# Side-chain substitutions in a minibinder for a ChsH2 OB-fold protein

The target is a ChsH2 C-terminal OB-fold domain-containing protein from Sphingomonadales.

Target sequence: MSGPELHWRTALGEGKFLLQRAPDGTAVFPPRIAVPGTGAGSLEWFEACGLGTVYSLSWITRRAPAEPYNVALIDLDEGARLMSRVEATDADSLMIGMRVEAFIEGTGDDAILLFRPAEGGA

Starting binder sequence: GKKKEKEQLIEILKMLLEDENFSDFEFKEFLDMAEEVMEDDGFSKKEIDEFLSKLKKIYKMAKKKNKNQ

Backbone model:
């Protein structure tokens, strides 16, 4: 466990989805201690806009009546990619290339970053 | 059932590991998700702990391979 990882988790529990930004403007995820490559400068925290695009989508078969579970890689508009899950009323509507928006379910130590279809995609 | 679910989790992890940037942070998230899914589907704590140990071995071997390259 690193200090940046703890900071990210704490912010999530407060309802904030943070990313880091390198001096050249590049968004960084997962949370890191030092700028990749040179190590020069520092990473600055900023709040993500929460918009992204489904890069990959994988399904886990569940025993009925459990709802389907997926593992998705999301390309954030800021440029970073992360692993999450896409929630939708109709699982059959989920697809690669779909626009999604972040939301946080729960609070404190129970907070989870999830994604759902973005408005224009309904 | 239980056997198919474990096979799917291993396949997903192996696919994620093809990305050299898949990190310890994301692997911890994957383990938490796997544990949750298995609990909801009625795996015992012992079954879960044994399977998570297997996932950790797969991850460790994948990272060791990348380090040796």
């Amino acid at each position: 466990m690193s200090g940046p990882e703890l900071h990210w988790r704490t912010a999530l529990g407060e309802g904030k989805f943070l990313l880091q930004r390198a001096p050249d403007g590049t968004a960084v995820f997962p949370p890191r201690i030092a700028v990749p490559g040179t190590g020069a400068g520092s990473l600055e925290w900023f709040e993500a806009c929460g918009l992204g695009t489904v890069y990959s989508l994988s399904w886990i078969t569940r025993r009925a009546p459990a709802e389907p579970y997926n593992v998705a890689l999301i390309d954030l508009d800021e440029g970073a990619r992360l692993m999450s899950r896409v929630e939708a009323t109709d699982a059959d509507s989920l697809m690669i290339g779909m626009r999604v928006e972040a939301f946080i379910e729960g609070t404190g130590d129970d907070a989870i970053l999830l994604f759902r279809p973005a408005e224009g995609g309904a | 059932g239980k056997k198919k679910e474990k096979e799917q989790l291993i396949e997903i992890l192996k696919m994620l590991l093809e990305d050299e940037n898949f990190s310890d942070f994301e692997f911890k998230e994957f383990l938490d998700m796997a544990e949750e899914v298995m609990e909801d589907d009625g795996f015992s704590k012992k079954e879960i702990d044994e399977f998570l140990s297997k996932l950790k071995k797969i991850y460790k071997m994948a990272k060791k391979k990348n380090k040796n390259q």

All structures and binding outcomes described here are predicted by computation, and none comes from an experiment.

## 1. Glu5 to Trp, Ile12 to Val, Leu16 to Val

With Glu5 to Trp, Ile12 to Val and Leu16 to Val in the binder's first helix, predicted binding is reduced. Val12 keeps the target's Val71 but loses its Ser58 and Ile60, while Val16 reaches only target Leu73. Trp5, like the glutamate, just grazes the target. The three effects cannot be separated here, and the starting design remains the parent, the best design so far.

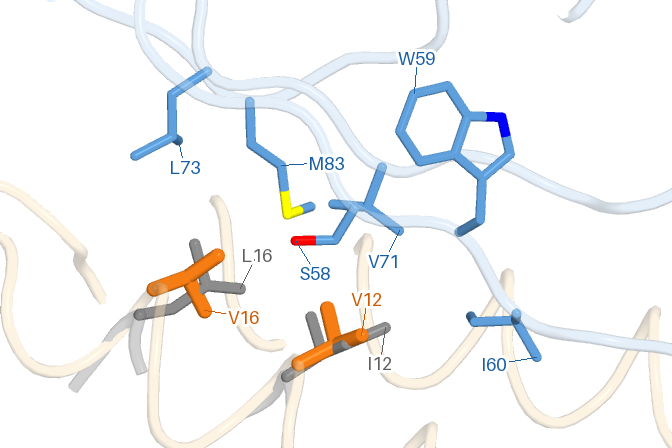
Ile12 to Val and Leu16 to Val, with old side chains gray, new ones orange, and target residues including Ser58, Ile60, Val71 and Leu73 blue. Only one of the repeated predictions is pictured each time, with dashes for its possible hydrogen bonds; the text follows the consensus of the predictions, so the two can differ.

## 2. Val37 to Leu, Asp40 to Glu

Val37 to Leu and Asp40 to Glu, in the binder's second helix, are together predicted to boost binding. Leu37 keeps valine's contacts with target Arg62 and Tyr69 and also reaches target Ile60. Glu40 preserves the salt bridge to target Arg62. Extra nonpolar burial by leucine is a plausible cause, although neither substitution is tested alone. This mutant becomes the parent.

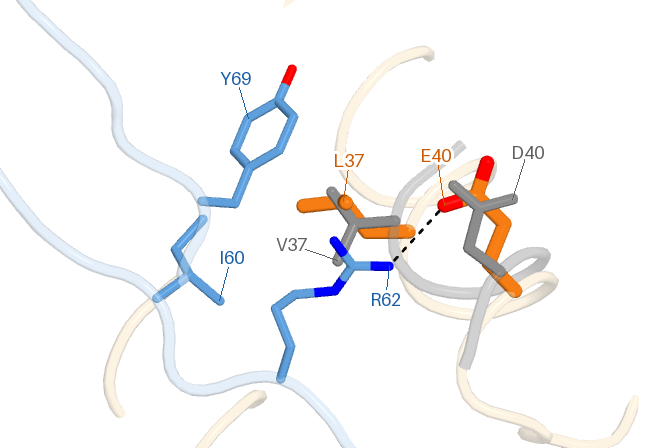
Val37 to Leu and Asp40 to Glu beside target Ile60, Arg62 and Tyr69.

## 3. Glu5 to Met

Changing Glu5 to Met in the first helix makes the design more likely to bind, by the model. The glutamate lies against target Ile60, whereas methionine meets both that residue and target Arg62. A flexible, uncharged chain probably suits the isoleucine better than a carboxylate does. Nearby, binder Lys4 gains target Thr61, and binder Asp41 trades its salt bridge with target Arg62 for a backbone hydrogen bond to target Arg63. Met5 is carried forward.

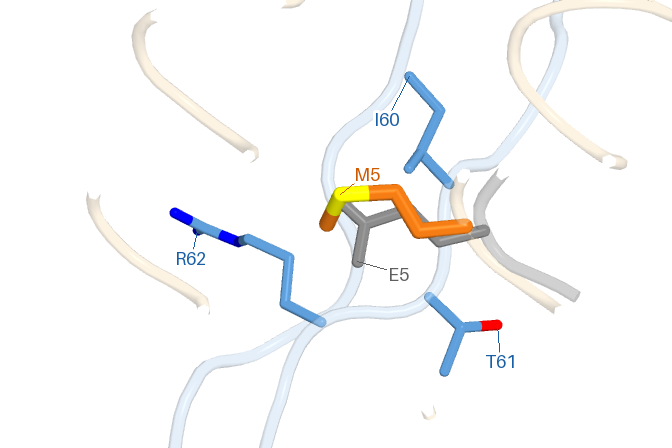
Glu5 to Met with target Ile60, Thr61 and Arg62.

## 4. Ile12 to Asn, Phe25 to Gln, Gly42 to Gln

The combination of Ile12 to Asn, Phe25 to Gln and Gly42 to Gln is predicted to diminish binding. Phe25, early in the second helix, lies against the target's Glu5, Trp8, Arg9, Phe29, Pro30 and Pro31, of which glutamine retains only Glu5. Asn12 gains a hydrogen bond to the backbone of target Trp59, and loop residue Gln42 gains one to target Arg63. These bonds may be poor compensation for removing an aromatic ring from a patch of aromatic and proline rings, though no single cause is isolated. The parent stays.

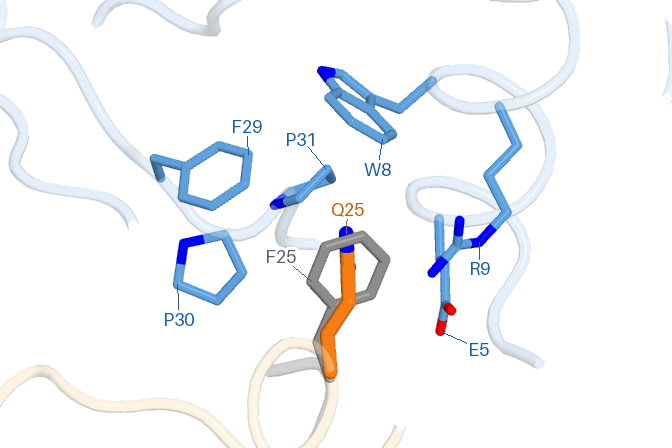
Phe25 to Gln among target Glu5, Trp8, Arg9, Phe29, Pro30 and Pro31.

## 5. Glu11 to Lys

Glu11 to Lys leaves predicted binding essentially unchanged. Neither side chain makes lasting contact with the target from this first-helix site, which probably explains why a charge reversal is tolerated. The substitution is not kept.

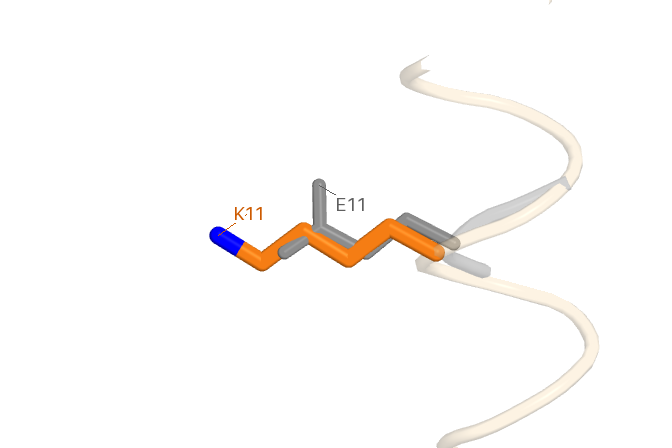
Glu11 to Lys, with no target residue near enough to draw.

## 6. Asp19 to Asn

After Asp19 to Asn, in the loop between the first two helices, the model finds binding about as likely as before. A salt bridge to target Arg81 becomes a hydrogen bond, suggesting that the negative charge adds little. The parent retains Asp19.

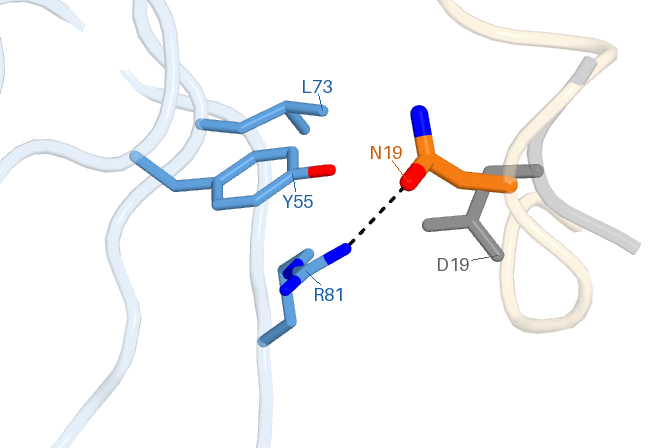
Asp19 to Asn near target Tyr55, Leu73 and Arg81.

## 7. Asp19 to Asn, Glu29 to Gly, Asp41 to Glu

Combining Asp19 to Asn, Glu29 to Gly and Asp41 to Glu has no clear effect on predicted binding. The salt bridges from binder Asp19 to target Arg81 and from binder Glu29 to target Arg9 both disappear. Glu41 reproduces aspartate's contacts with target Arg62 and Arg63. Both bridges appear dispensable, and the parent stands.

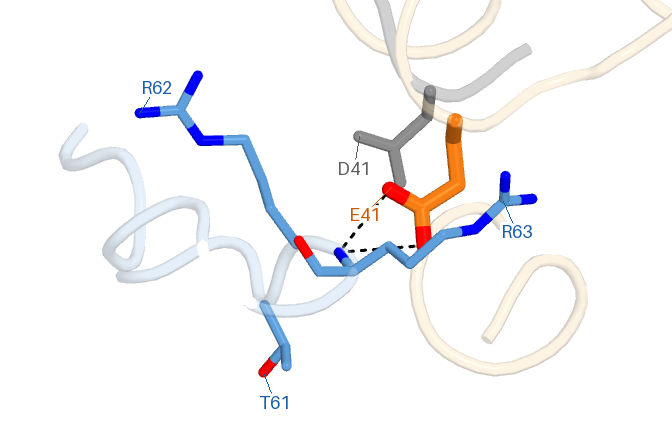
Asp41 to Glu alongside target Thr61, Arg62 and Arg63.

## 8. Glu26 to Ile, Met33 to Ser, Leu37 to Thr

A mutant carrying Glu26 to Ile, Met33 to Ser and Leu37 to Thr along the second helix is far less likely to bind, by the model. Met33 rests on target Tyr69 and Val71, but serine hardly reaches the tyrosine. Thr37 forms a hydrogen bond with that tyrosine while losing target Ile60. Short polar side chains probably leave this hydrophobic surface poorly covered, even though Ile26 gains closer contact with target Met83. All three are discarded.

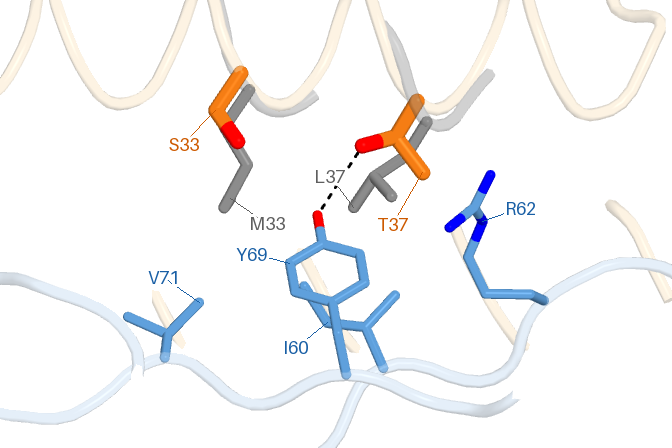
Leu37 to Thr and Met33 to Ser facing target Ile60, Arg62, Tyr69 and Val71.

## 9. Leu16 to Met, Leu37 to Val, Asp41 to Pro

When Leu16 to Met, Leu37 to Val and Asp41 to Pro are made together, predicted binding is greatly reduced. Met16 adds target Val71, but Val37 gives up target Ile60, and Pro41 loses the hydrogen bonds with target Arg63. Proline lacks a backbone amide hydrogen and may distort the end of the helix, compounding the shorter reach of valine. The parent is retained.

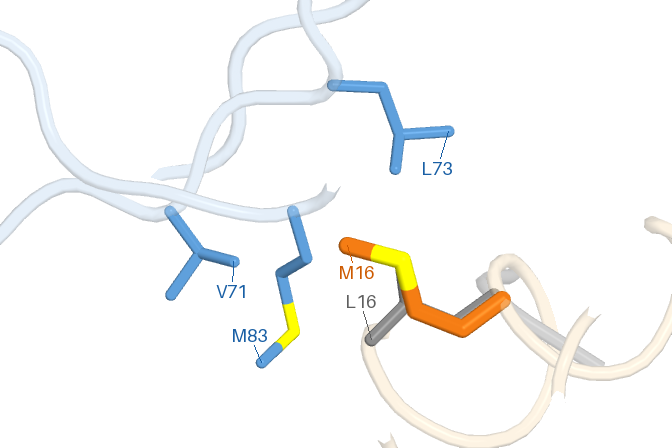
Leu16 to Met with target Val71, Leu73 and Met83.

## 10. Phe30 to Arg, Leu37 to Pro, Glu40 to Gln

Phe30 to Arg, Leu37 to Pro and Glu40 to Gln are jointly predicted to diminish binding severely. In the parent, Phe30 touches target Met83, Leu37 covers target Ile60 and Tyr69, and Glu40 pairs with target Arg62. The mutant cannot be placed reliably on the target, so its contacts are unknown. A charge at a nonpolar site and a proline within the helix are both plausible causes. None of the substitutions is kept.

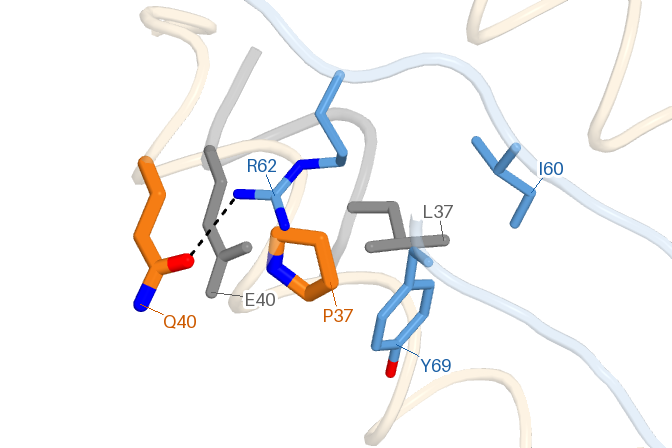
Leu37 to Pro and Glu40 to Gln, shown with target Ile60, Arg62 and Tyr69.

## 11. Leu16 to Val

With Leu16 to Val alone, predicted binding holds steady. Valine loses target Met83 but stays against target Leu73. This tolerance suggests that the decline in mutant 1 involves Trp5, Val12 or the combination of substitutions. Leu16 remains in the parent.

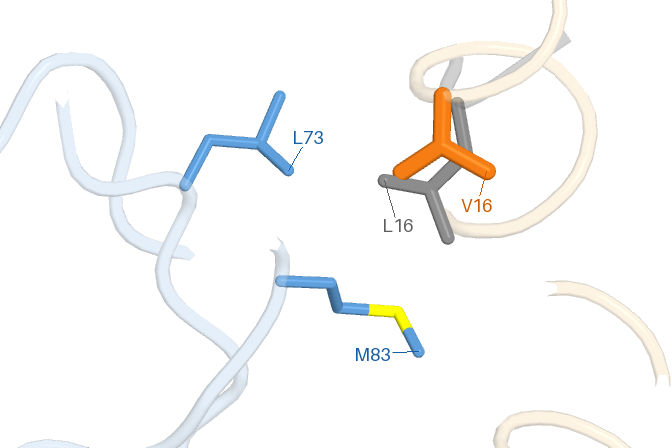
Leu16 to Val next to target Leu73 and Met83.

## 12. Lys6 to Glu, Glu40 to Asp, Asp41 to Glu

Lys6 to Glu, Glu40 to Asp and Asp41 to Glu give a mutant about as likely to bind as the parent, by the model. Binder position 6 has no stable target partner, and the exchanged acids maintain their contacts with target Arg62 and Arg63. Acid length seems unimportant here, which points to Leu37 as the likelier source of the gain in mutant 2. The parent stays.

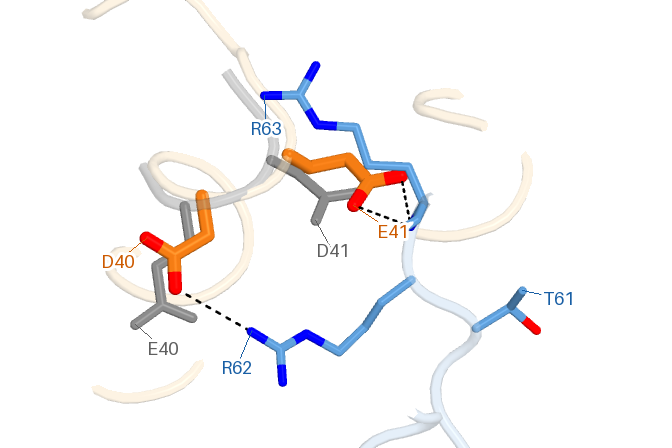
Asp41 to Glu and Glu40 to Asp beside target Thr61, Arg62 and Arg63.

## 13. Glu11 to Lys, Ile12 to Ala, Asp41 to Tyr

With Glu11 to Lys, Ile12 to Ala and Asp41 to Tyr, predicted binding is improved. Ala12 gives up most of isoleucine's contact with target Ser58, Ile60 and Val71, yet binder Gln8 now reaches target Trp59 and binder Met15 reaches target Leu57. The small side chain may let the first helix settle differently against this strand. Tyr41 lies against target Arg62 and Arg63 without aspartate's hydrogen bonds, and aromatic rings often pair well with arginine. Lys11 only brushes target Ser58. Credit cannot be assigned to one substitution, and all three enter the new parent.

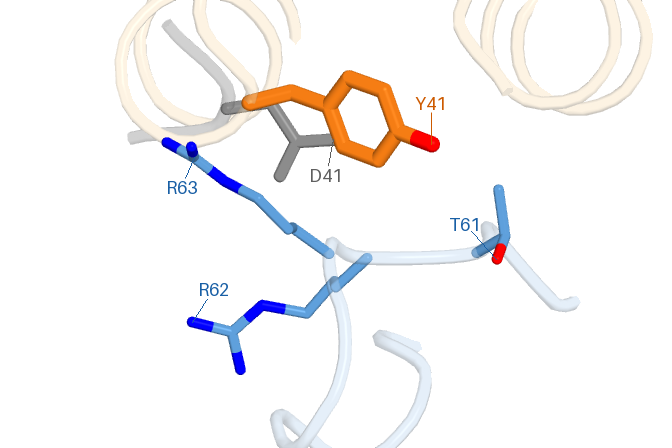
Asp41 to Tyr with target Thr61, Arg62 and Arg63.

## 14. Gly1 to Ser, Lys4 to Leu, Glu7 to Lys

Near the binder's amino terminus, Gly1 to Ser, Lys4 to Leu and Glu7 to Lys leave predicted binding much as it is. Leu4 meets target Thr61 as lysine does, Ser1 scarcely reaches it, and position 7 stays clear of the target. A salt bridge from binder Asp19 to target Arg81 appears without evident benefit. The mutant is set aside.

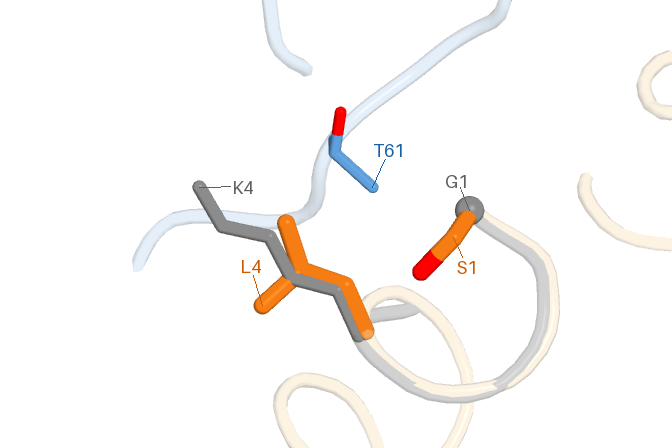
Lys4 to Leu and Gly1 to Ser near target Thr61.

## 15. Lys6 to Glu, Leu16 to Val, Tyr41 to Glu

Together, Lys6 to Glu, Leu16 to Val and Tyr41 to Glu are predicted neither to boost nor to diminish binding appreciably. Val16 loses target Val71, and Glu41 replaces tyrosine's packing with backbone-mediated hydrogen bonds to target Arg63. Position 41 apparently accepts either arrangement, so tyrosine alone is unlikely to explain mutant 13. The parent is unaltered.

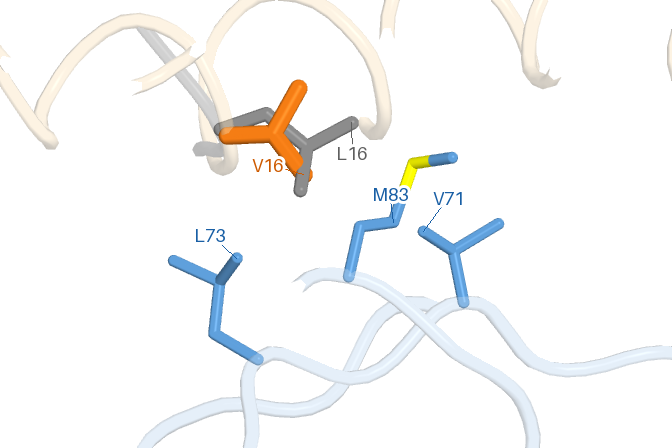
Leu16 to Val among target Val71, Leu73 and Met83.

## 16. Leu16 to Val

Leu16 to Val, now alone in the parent containing Ala12, again leaves predicted binding about the same. Valine releases the target's Val71 but holds its Leu73 and Met83, while binder Met15 picks up target Ala72. The smaller hydrophobic group seems sufficient, but it is not adopted.

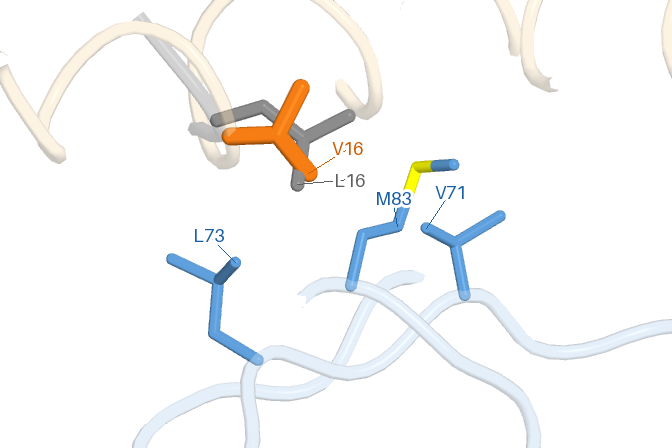
Leu16 to Val facing target Val71, Leu73 and Met83.

## 17. Ala12 to Glu, Glu40 to Asp

Ala12 to Glu with Glu40 to Asp makes the design less likely to bind, by the model. Glu12 forms a hydrogen bond with target Ser58 but brings a charge against target Val71, where shedding water is probably costly. Asp40 loses the salt bridge to target Arg62 that it keeps in mutant 12, so either substitution may contribute. Both are dropped.

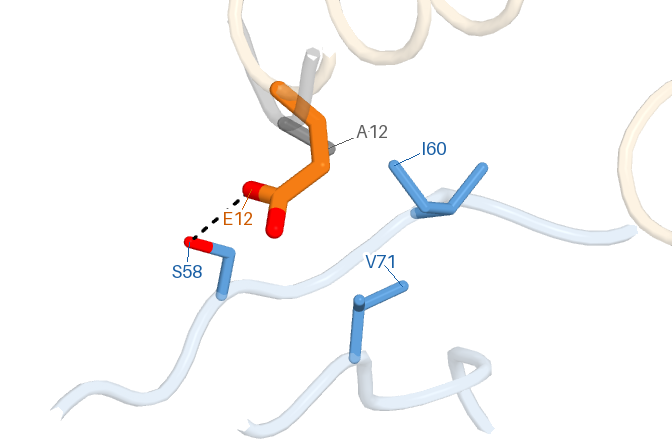
Ala12 to Glu with target Ser58, Ile60 and Val71.

## 18. Glu29 to Gly

For Glu29 to Gly in the second helix, predicted binding is effectively unchanged. The salt bridge to target Arg9 vanishes, and glycine only skims target Met83. As in mutant 7, this bridge seems to contribute little. The parent keeps Glu29.

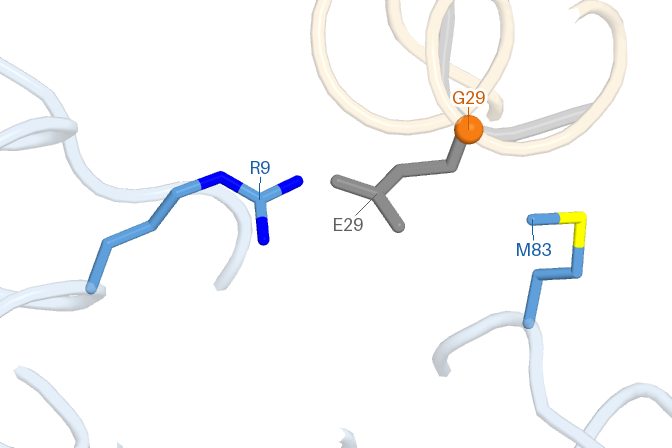
Glu29 to Gly near target Arg9 and Met83.

## The resulting binder and the target's preferences

Mutant 13 is the best design overall and, by the model, is far more likely to bind than the starting design, with a confidently predicted interface. It carries Glu5 to Met, Glu11 to Lys, Ile12 to Ala, Val37 to Leu, Asp40 to Glu and Asp41 to Tyr.

Final binder sequence: GKKKMKEQLIKALKMLLEDENFSDFEFKEFLDMAEELMEEYGFSKKEIDEFLSKLKKIYKMAKKKNKNQ

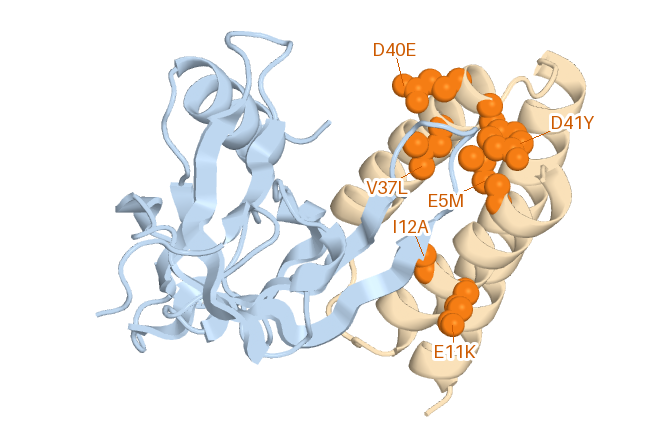
The final complex, with the target pale blue, the binder pale orange and side chains that differ from the start as orange spheres.

The predictions favor nonpolar coverage of the target's Ile60, Tyr69 and Val71. Binder Met5 has the most direct support, while the case for Leu37 and Met33 rests on combined substitutions, as does that for an aromatic residue at 25 against target Trp8, Phe29 and Pro30. Binder Gln8, Leu9, Met15 and Phe30 also line the interface but are not tested individually.

At binder position 12, the favored design has a small, uncharged alanine. Position 16 accepts leucine or valine, and an acid at 40 with an acid or tyrosine at 41 suits target Arg62 and Arg63. Charges at binder positions 6, 7, 11, 19 and 29 appear to matter little. The predictions disfavor combinations that put polar residues at 12 or 25, short polar ones at 33 and 37, arginine at 30, or proline in the second helix.